The target was a bacterial RelE/StbE family addiction module toxin.

Target sequence: MEYIRKIKVFKTYYKEFYLAQTPEVRTKIDYVIELIKQLDRVPKSYFKQIEGVSGLFEIRVEYAGNIYRIFCCNDEGQLVILFNGFQKKSQKTPSDEIKRAKAIMNEYFNSKKG

Starting nanobody, numbered sequentially along the chain: QVQLQESGGGLVQPGGSLRLSCAASGFTIINYYMSWVRQAPGEGREWVSTISRRIGLEYYADSVEGRFTIARDNVKNTLYLLMDSLKSDDTAVYYCARGEFTRRGLLVDYWGQGTQVTVSS

This is the structural model for those sequences.
């Protein structure tokens, strides 16, 4: 399969989340990320914009009844930047997690100015 | 036998660019976490960048973020480090490494021989 997107990880946020998961959850996360790299139009069940925060998206993963979210943004050149992730305990993404992801996204774009 | 052979190092002025290569044999690089690690004179080894197996997620140390790019060519079985906006602090021997990311850091099972990068006016 040909990839149409490149994915970069910003600092350690994604790594810390990813390595805290079981091997089975990691495999499902990798599957969803591979779809995001391949598909021109990614279904909203996997990839959705966060309402009220311009440029912030969530990658949506489910495994064995457990729900995971990974925040990210788009950048130029078909580039997706991965930020933090968490296991979701309810239908709504907690405002604390969105606030944290927004701060990380700002940190990323500010680092590019240097 | 697993072998990693770096090349492409050299002397460059501040602000310059270099491309490092790491030719791998005895295994297929797409199946492994592949990393660049550097060692400046009198210093310990410093992790620089990693590309994840299969899906190719790119990880960068803060000190190189935005300036360096890790890449791989799965047909040539070769890992690359594209270095832009080089600074004197980037002077080091750069090693190609095969290993795994762990919660405690990068665990390397094979190292290359290293290639010298020198940034000076």
């Amino acid at each position: 399969m040909e990839y149409i997107r490149k994915i970069k990880v910003f600092k350690t946020y994604y790594k810390e989340f990813y390595l805290a998961q079981t091997p089975e959850v990691r495999t499902k996360i990798d599957y969803v990320i591979e779809l995001i790299k391949q598909l021109d139009r990614v279904p909203k069940s996997y990839f959705k914009q966060i309402e009220g925060v311009s440029g912030l998206f969530e990658i949506r993963v489910e495994y064995a009844g457990n729900i995971y979210r990974i925040f990210c943004c788009n950048d130029e050149g078909q580039l997706v930047i991965l930020f933090n992730g968490f296991q979701k305990k309810s239908q709504k993404t907690p405002s604390d997690e969105i606030k944290r992801a927004k701060a990380i996204m700002n940190e990323y774009f500010n680092s590019k100015k240097g | 036998q697993v072998q990693l052979q770096e090349s492409g190092g050299g002397l460059v002025q501040p602000g310059g660019s270099l491309r490092l290569s790491c030719a791998a044999s005895g295994f297929t690089i797409i199946n492994y976490y592949m990393s660049w690690v550097r060692q400046a004179p009198g210093e310990g080894r410093e992790w620089v960048s990693t590309i994840s197996r299969r899906i190719g997620l790119e990880y960068y140390a803060d000190s190189v973020e935005g300036r360096f790019t890790i890449a791989r060519d799965n047909v040539k079985n070769t890992l690359y480090l594209l270095m832009d906006s080089l600074k004197s602090d980037d002077t080091a021997v750069y090693y190609c490494a095969r290993g795994e990311f762990t919660r405690r850091g990068l665990l390397v099972d094979y190292w290359g021989q290293g290639t010298q990068v020198t940034v000076s006016s």

Every structure and binding effect described here was a computational estimate, and none was measured.

## Design 1: F101S and R103Y

Two swaps altered the nanobody's CDR3 loop, where F101 had rested against target K15 and R103 against target L19. The design scored far below its parent, the starting sequence. It could not be placed reliably on the toxin. Serine may have been too small to cover the hydrocarbon stem of K15, although the tyrosine could also have contributed.

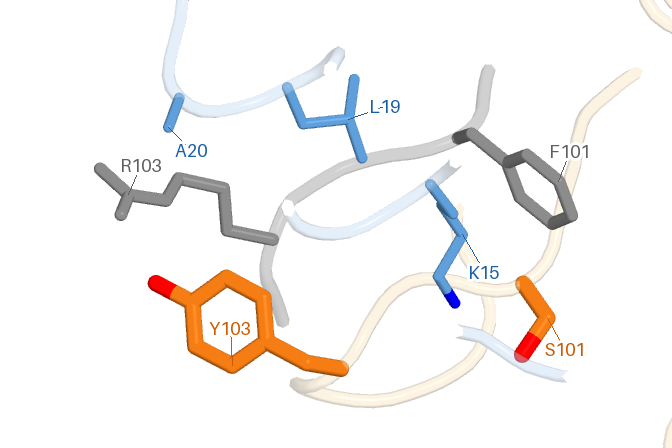
F101S and R103Y are overlaid on the parent pose, with old side chains in gray, new ones in orange and target K15, L19 and A20 in blue. Throughout, dashed lines are the polar contacts of just the one model drawn; only those that persist from model to model count as bonds in the text.

## Design 2: L57I and R103L

Binder L57, in CDR2, had nestled among target I7, V9, Y14, I33 and L82, while R103 had met target L19. Predicted binding was essentially unchanged, and the parent sequence was kept. I57 touched only target I7, Y14 and I33, and L103 still reached L19. Apparently neither the wider reach of L57 nor the charge of R103 was essential.

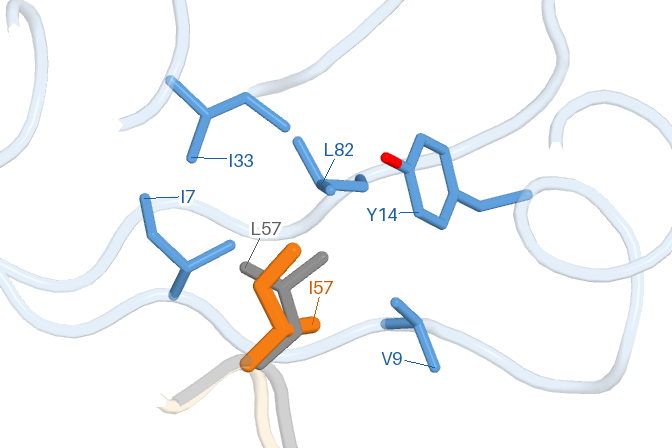
L57I is shown among target I7, V9, Y14, I33 and L82.

## Design 3: R53K, I55T, F101W and V108I

In CDR2, I55 had lain against target D30, I33 and E34, with a backbone hydrogen bond to K37. Binder F101 had touched target K15, whereas R53 in CDR2 and V108 in CDR3 had no steady partners. This design underperformed in silico. With no dependable binding mode to inspect, the loss could not be traced to any one swap.

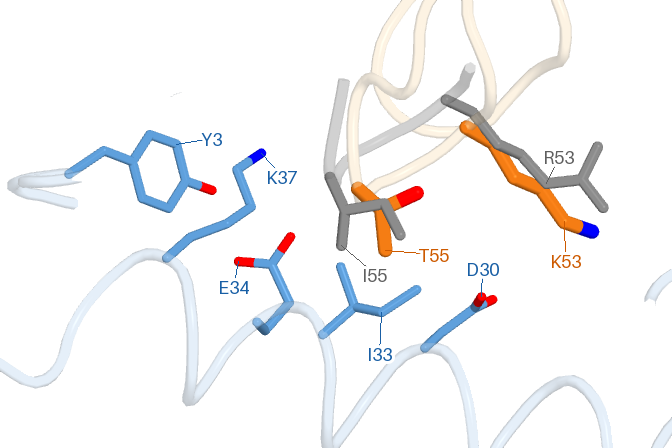
I55T and R53K appear with target D30, I33, E34 and K37.

## Design 4: Y59R and F101P

Two aromatic residues were replaced: Y59 in CDR2, which had covered target V9, Y14 and K15, and F101, which had also met K15. Predicted binding was greatly reduced, and the nanobody's position became uncertain. Arginine may have been repelled by the target lysine, while proline could have bent CDR3 unfavorably.

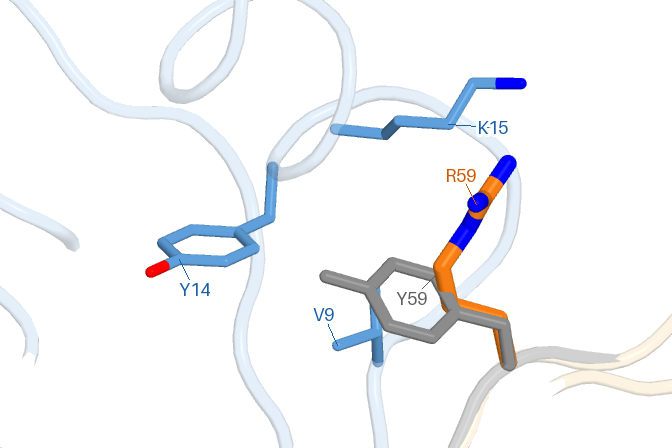
Y59R is overlaid on the parent pose beside target V9, Y14 and K15.

## Design 5: I55N and V108P

Asparagine replaced binder I55, which had leaned on the target helix at D30, I33 and E34, and proline replaced V108, which had made no lasting contact. The result was a much poorer predicted binder with no well-defined placement. Lost nonpolar surface and a distorted CDR3 backbone were both plausible causes.

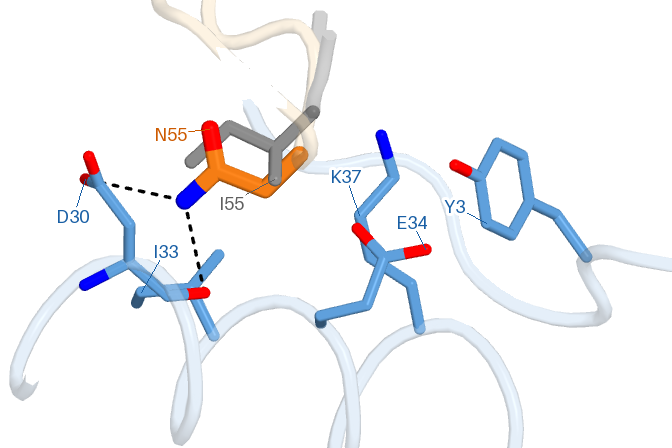
I55N is shown with target D30, I33, E34 and K37.

## Design 6: L57W and R103I

Binder L57 had occupied the hydrophobic patch around target I7, Y14 and I33, and R103 had touched target L19. With tryptophan and isoleucine in their places, the design scored far below the parent sequence. No convincing complex emerged. Because design 2 had tolerated an aliphatic residue at 103, crowding by the bulky indole at 57 seemed the likelier cause.

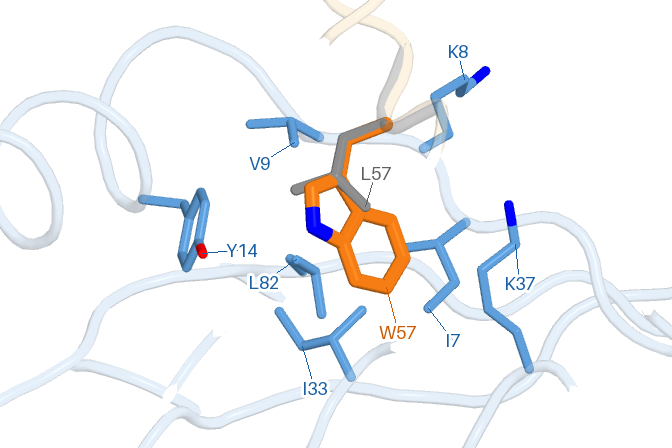
L57W is superimposed on the parent pose among target I7, V9, Y14, I33 and L82.

## Design 7: I55N and F101W

These swaps replaced binder I55, which had contacted target D30, I33 and E34, and binder F101, which had met target K15. Predicted binding was reduced.

N55 kept target I33 and the backbone bond to K37 but lost D30 and E34. W101 spanned target K15 and L19, and binder Y33 gained a hydrogen bond to target Y18. Elsewhere, binder L57 left target V9, and binder E58 lost its packing against target K6 and its backbone bond to I7. These losses probably outweighed the gains.

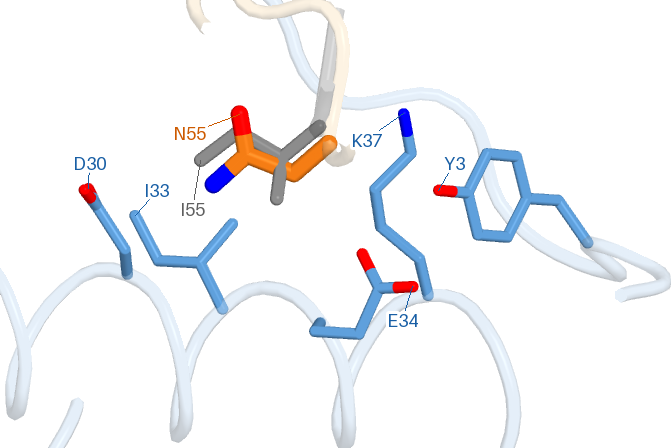
I55N appears beside target D30, I33, E34 and K37.

## Design 8: R53S, I55N, F101L and T102S

In CDR2, R53 had lacked a steady partner and I55 had sat against target D30, I33 and E34. In CDR3, F101 had contacted target K15 and T102 had grazed target L19. The design underperformed badly in silico, and its orientation was unresolved. All the designs carrying N55 had lost ground, which cast suspicion on asparagine, although it was never tested alone.

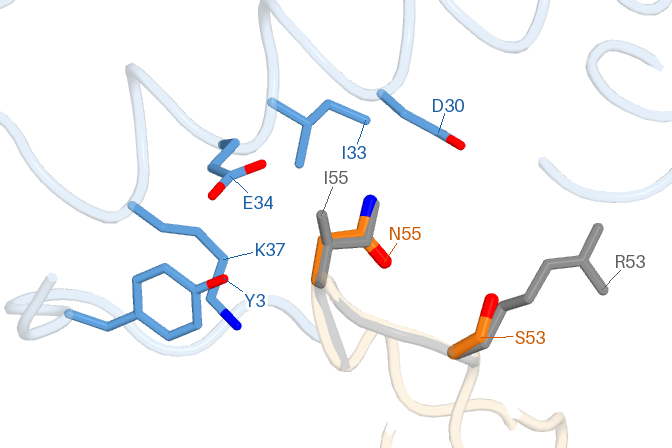
I55N and R53S are overlaid on the parent pose near target D30, I33, E34 and K37.

## Design 9: Y33L, I55T, T102L and R103W

Binder Y33, in CDR1, had brushed target Y18, and I55 had rested on the target helix around I33. Binder T102 and R103 had both met target L19, the former only faintly. Predicted binding fell sharply. No trustworthy arrangement was found, and with all three loops altered, the cause remained unclear.

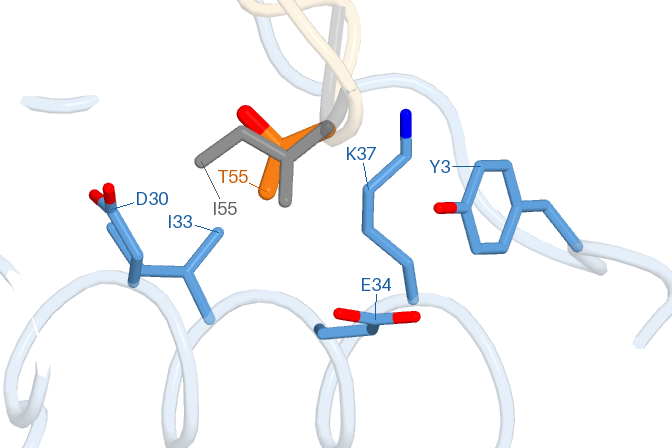
I55T is superimposed on the parent pose beside target D30, I33, E34 and K37.

## Design 10: L57I and Y59W

Both swaps lay in CDR2, where L57 had touched target I7, V9, Y14, I33 and L82, and Y59 had touched target V9, Y14 and K15. The design outperformed the starting nanobody in silico and became the parent sequence.

The nanobody shifted, setting I57 against target I7 and Y14, and W59 against target Y14, K15 and Y18. Binder Y33 and R53 gained hydrogen bonds to target Y18 and T27, respectively. Binder E58 gave up its packing on target K6 and its backbone bonds to I7 and V9. Since L57I had been part of a neutral design, the broad indole at 59 was the likelier source of the gain, perhaps by favoring the target's helical face over its strand.

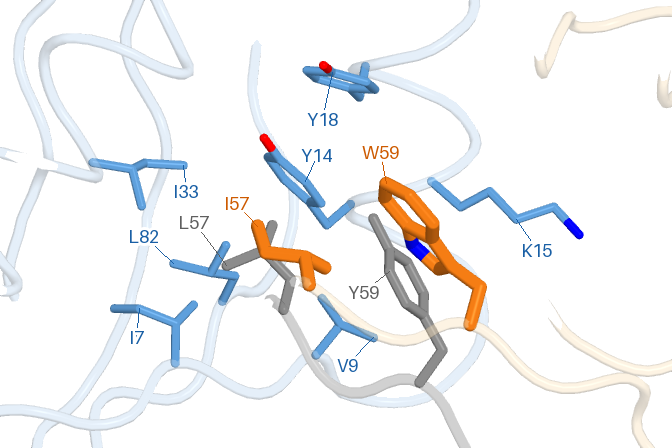
L57I and Y59W are shown with target I7, V9, Y14, K15 and Y18.

## Design 11: Y33W, I55T, F101W and L107N

In the new parent sequence, Y33 had hydrogen-bonded to target Y18, I55 had met target D30, I33 and E34, and F101 had covered target K15 and L19. L107 in CDR3 had no steady contact. Predicted binding was improved, and all four swaps were carried forward.

W33 now lay against target Y18, T55 and W101 kept their predecessors' partners, and N107 remained unengaged. Binder W59 traded target Y14 for L19, and R53 lost its bond to target T27. Larger rings may have covered the helix better, and threonine may have suited the acidic D30 and E34 while keeping isoleucine's branched shape. I55T and F101W had also appeared together in design 3, so any benefit seemed to depend on context.

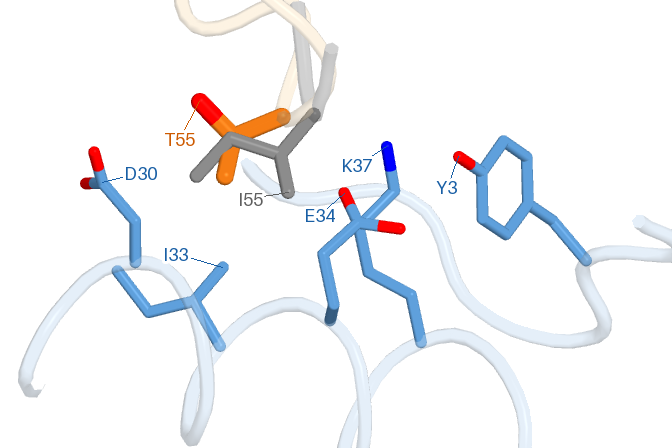
I55T appears with target D30, I33, E34 and K37.

## Design 12: R53F and W59I

By this stage binder R53 had formed a salt bridge with target D30, and W59 had stretched across target K15, Y18 and L19. Replacing both gave a far poorer predicted binder that could not be positioned with confidence. Isoleucine probably could not span the helix as the indole had, and phenylalanine offered no charge to pair with D30.

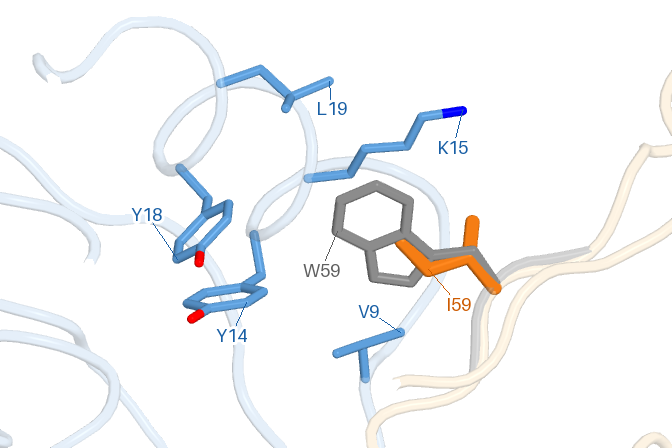
W59I is overlaid on the parent pose near target Y14, K15, Y18 and L19.

## Design 13: R53K and I57L

Binder R53 had paired with target D30, and I57 had fitted against target I7, Y14 and I33. The design scored far below the parent sequence. K53 found no steady partner, while L57 kept target I7 and Y14 but exchanged I33 for V9. Either the missing salt bridge or the altered branching at 57 could have been responsible.

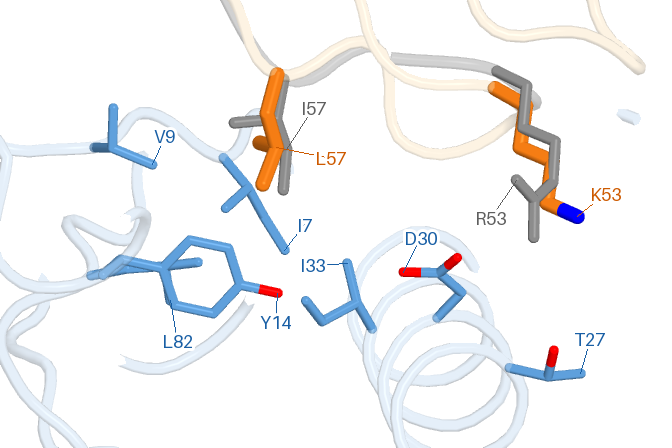
I57L and R53K are shown with target I7, V9, Y14, D30 and I33.

## Design 14: R53K and T102S

Lysine again replaced binder R53, the partner of target D30, while serine replaced T102, which had skimmed target L19. This design scored above the parent sequence and took its place.

K53 made no steady contact and S102 still only skimmed L19, so the contacts did not explain the gain. The salt bridge appeared dispensable, however, which pointed to I57L as the likelier liability in design 13.

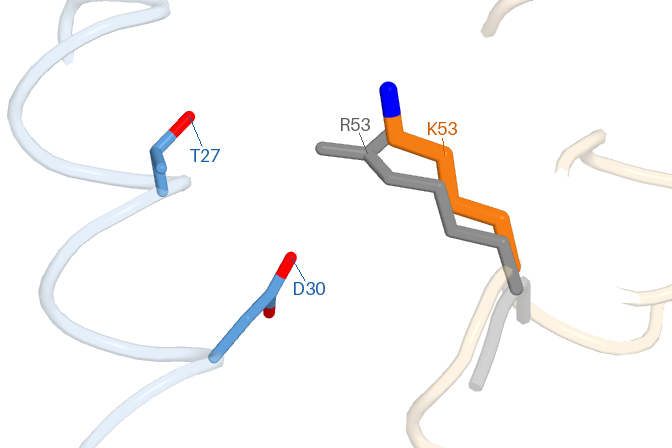
R53K appears with target T27 and D30.

## Design 15: R54Q and T55I

In CDR2, R54 had lightly touched target Y3, E34 and K37, and T55 had rested on target D30, I33 and E34, with a backbone bond to K37. Predicted binding was strongly reduced.

Q54 had no stable partner, I55 reproduced the threonine's contacts, and binder I57 lost target Y14. Removing a positive charge and a hydroxyl may have left the loop less suited to the acidic helix, but the two effects could not be separated.

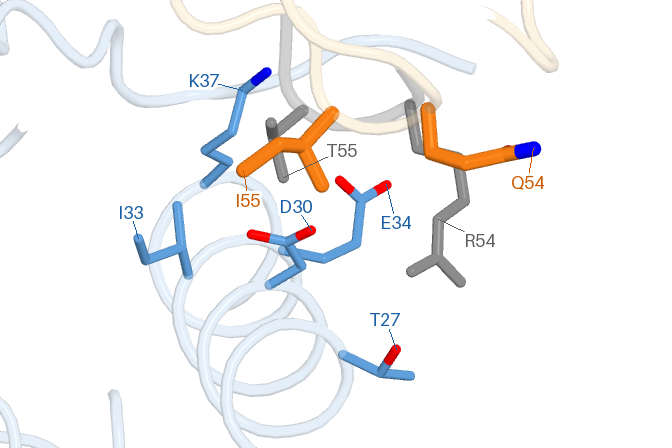
T55I and R54Q are shown near target D30, I33, E34 and K37.

## Design 16: T55Y and S102N

Binder T55 had been tucked against target D30, I33 and E34, while S102 had only just reached target L19. The design underperformed its parent by a wide margin in silico and yielded no reliable complex. Tyrosine was probably too large for a site held close to the helix by a backbone bond, though an effect of N102 could not be excluded.

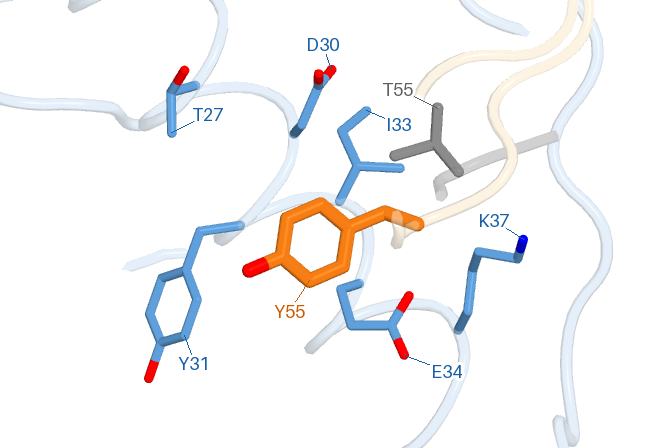
T55Y appears among target D30, Y31, I33, E34 and K37.

## Design 17: W33Y, T55I, I57L and W59Y

Four binder positions returned to their starting residues. W33 had contacted target Y18, and T55 had met target D30, I33 and E34. I57 had touched target I7, Y14 and I33, and W59 had covered target K15, Y18 and L19. The design was a far poorer predicted binder than the parent sequence.

Y33 only grazed target Y18, and Y59 met target V9, Y14 and K15, leaving Y18 and L19. I55 kept the same partners and L57 added target V9. Binder E58 gained a salt bridge to target K6, while R103 lost target A20. The added strand contacts apparently could not compensate for thinner coverage of the helix.

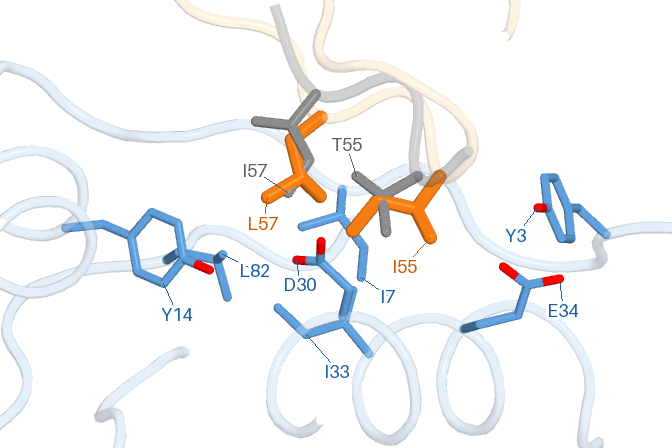
T55I and I57L are shown with target I7, Y14, D30, I33 and E34.

## What the predictions favored

Design 14 was the best overall, scoring far above the starting nanobody with a confidently modelled interface. It carried Y33W, R53K, I55T, L57I, Y59W, F101W, T102S and L107N.

Final sequence: QVQLQESGGGLVQPGGSLRLSCAASGFTIINYWMSWVRQAPGEGREWVSTISKRTGIEWYADSVEGRFTIARDNVKNTLYLLMDSLKSDDTAVYYCARGEWSRRGLNVDYWGQGTQVTVSS

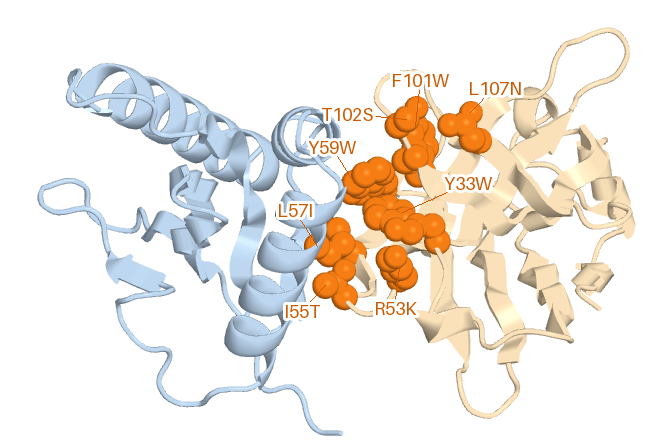
The final complex is shown with the target in pale blue, the binder in pale orange and side chains that differ from the start as orange spheres.

The predictions favored broad aromatic cover of the target helix bearing K15, Y18 and L19, supplied by binder W33, W59 and W101. Binder R103 extended that cover to target A20, although leucine had been tolerated at 103 in an early design. In CDR2, compact beta-branched residues fared best: threonine at 55 against target D30, I33 and E34, with a backbone bond to K37, and isoleucine at 57 against the nonpolar target residues I7, Y14 and I33. A salt bridge from binder position 53 appeared unnecessary.

The predictions disfavored designs with large rings at binder positions 55 or 57, asparagine at 55, or nonaromatic residues at 59 or 101. Once the tryptophans were present, designs that restored I55 or L57 also fared poorly. Because swaps were always made in combination, each of these preferences remained an inference.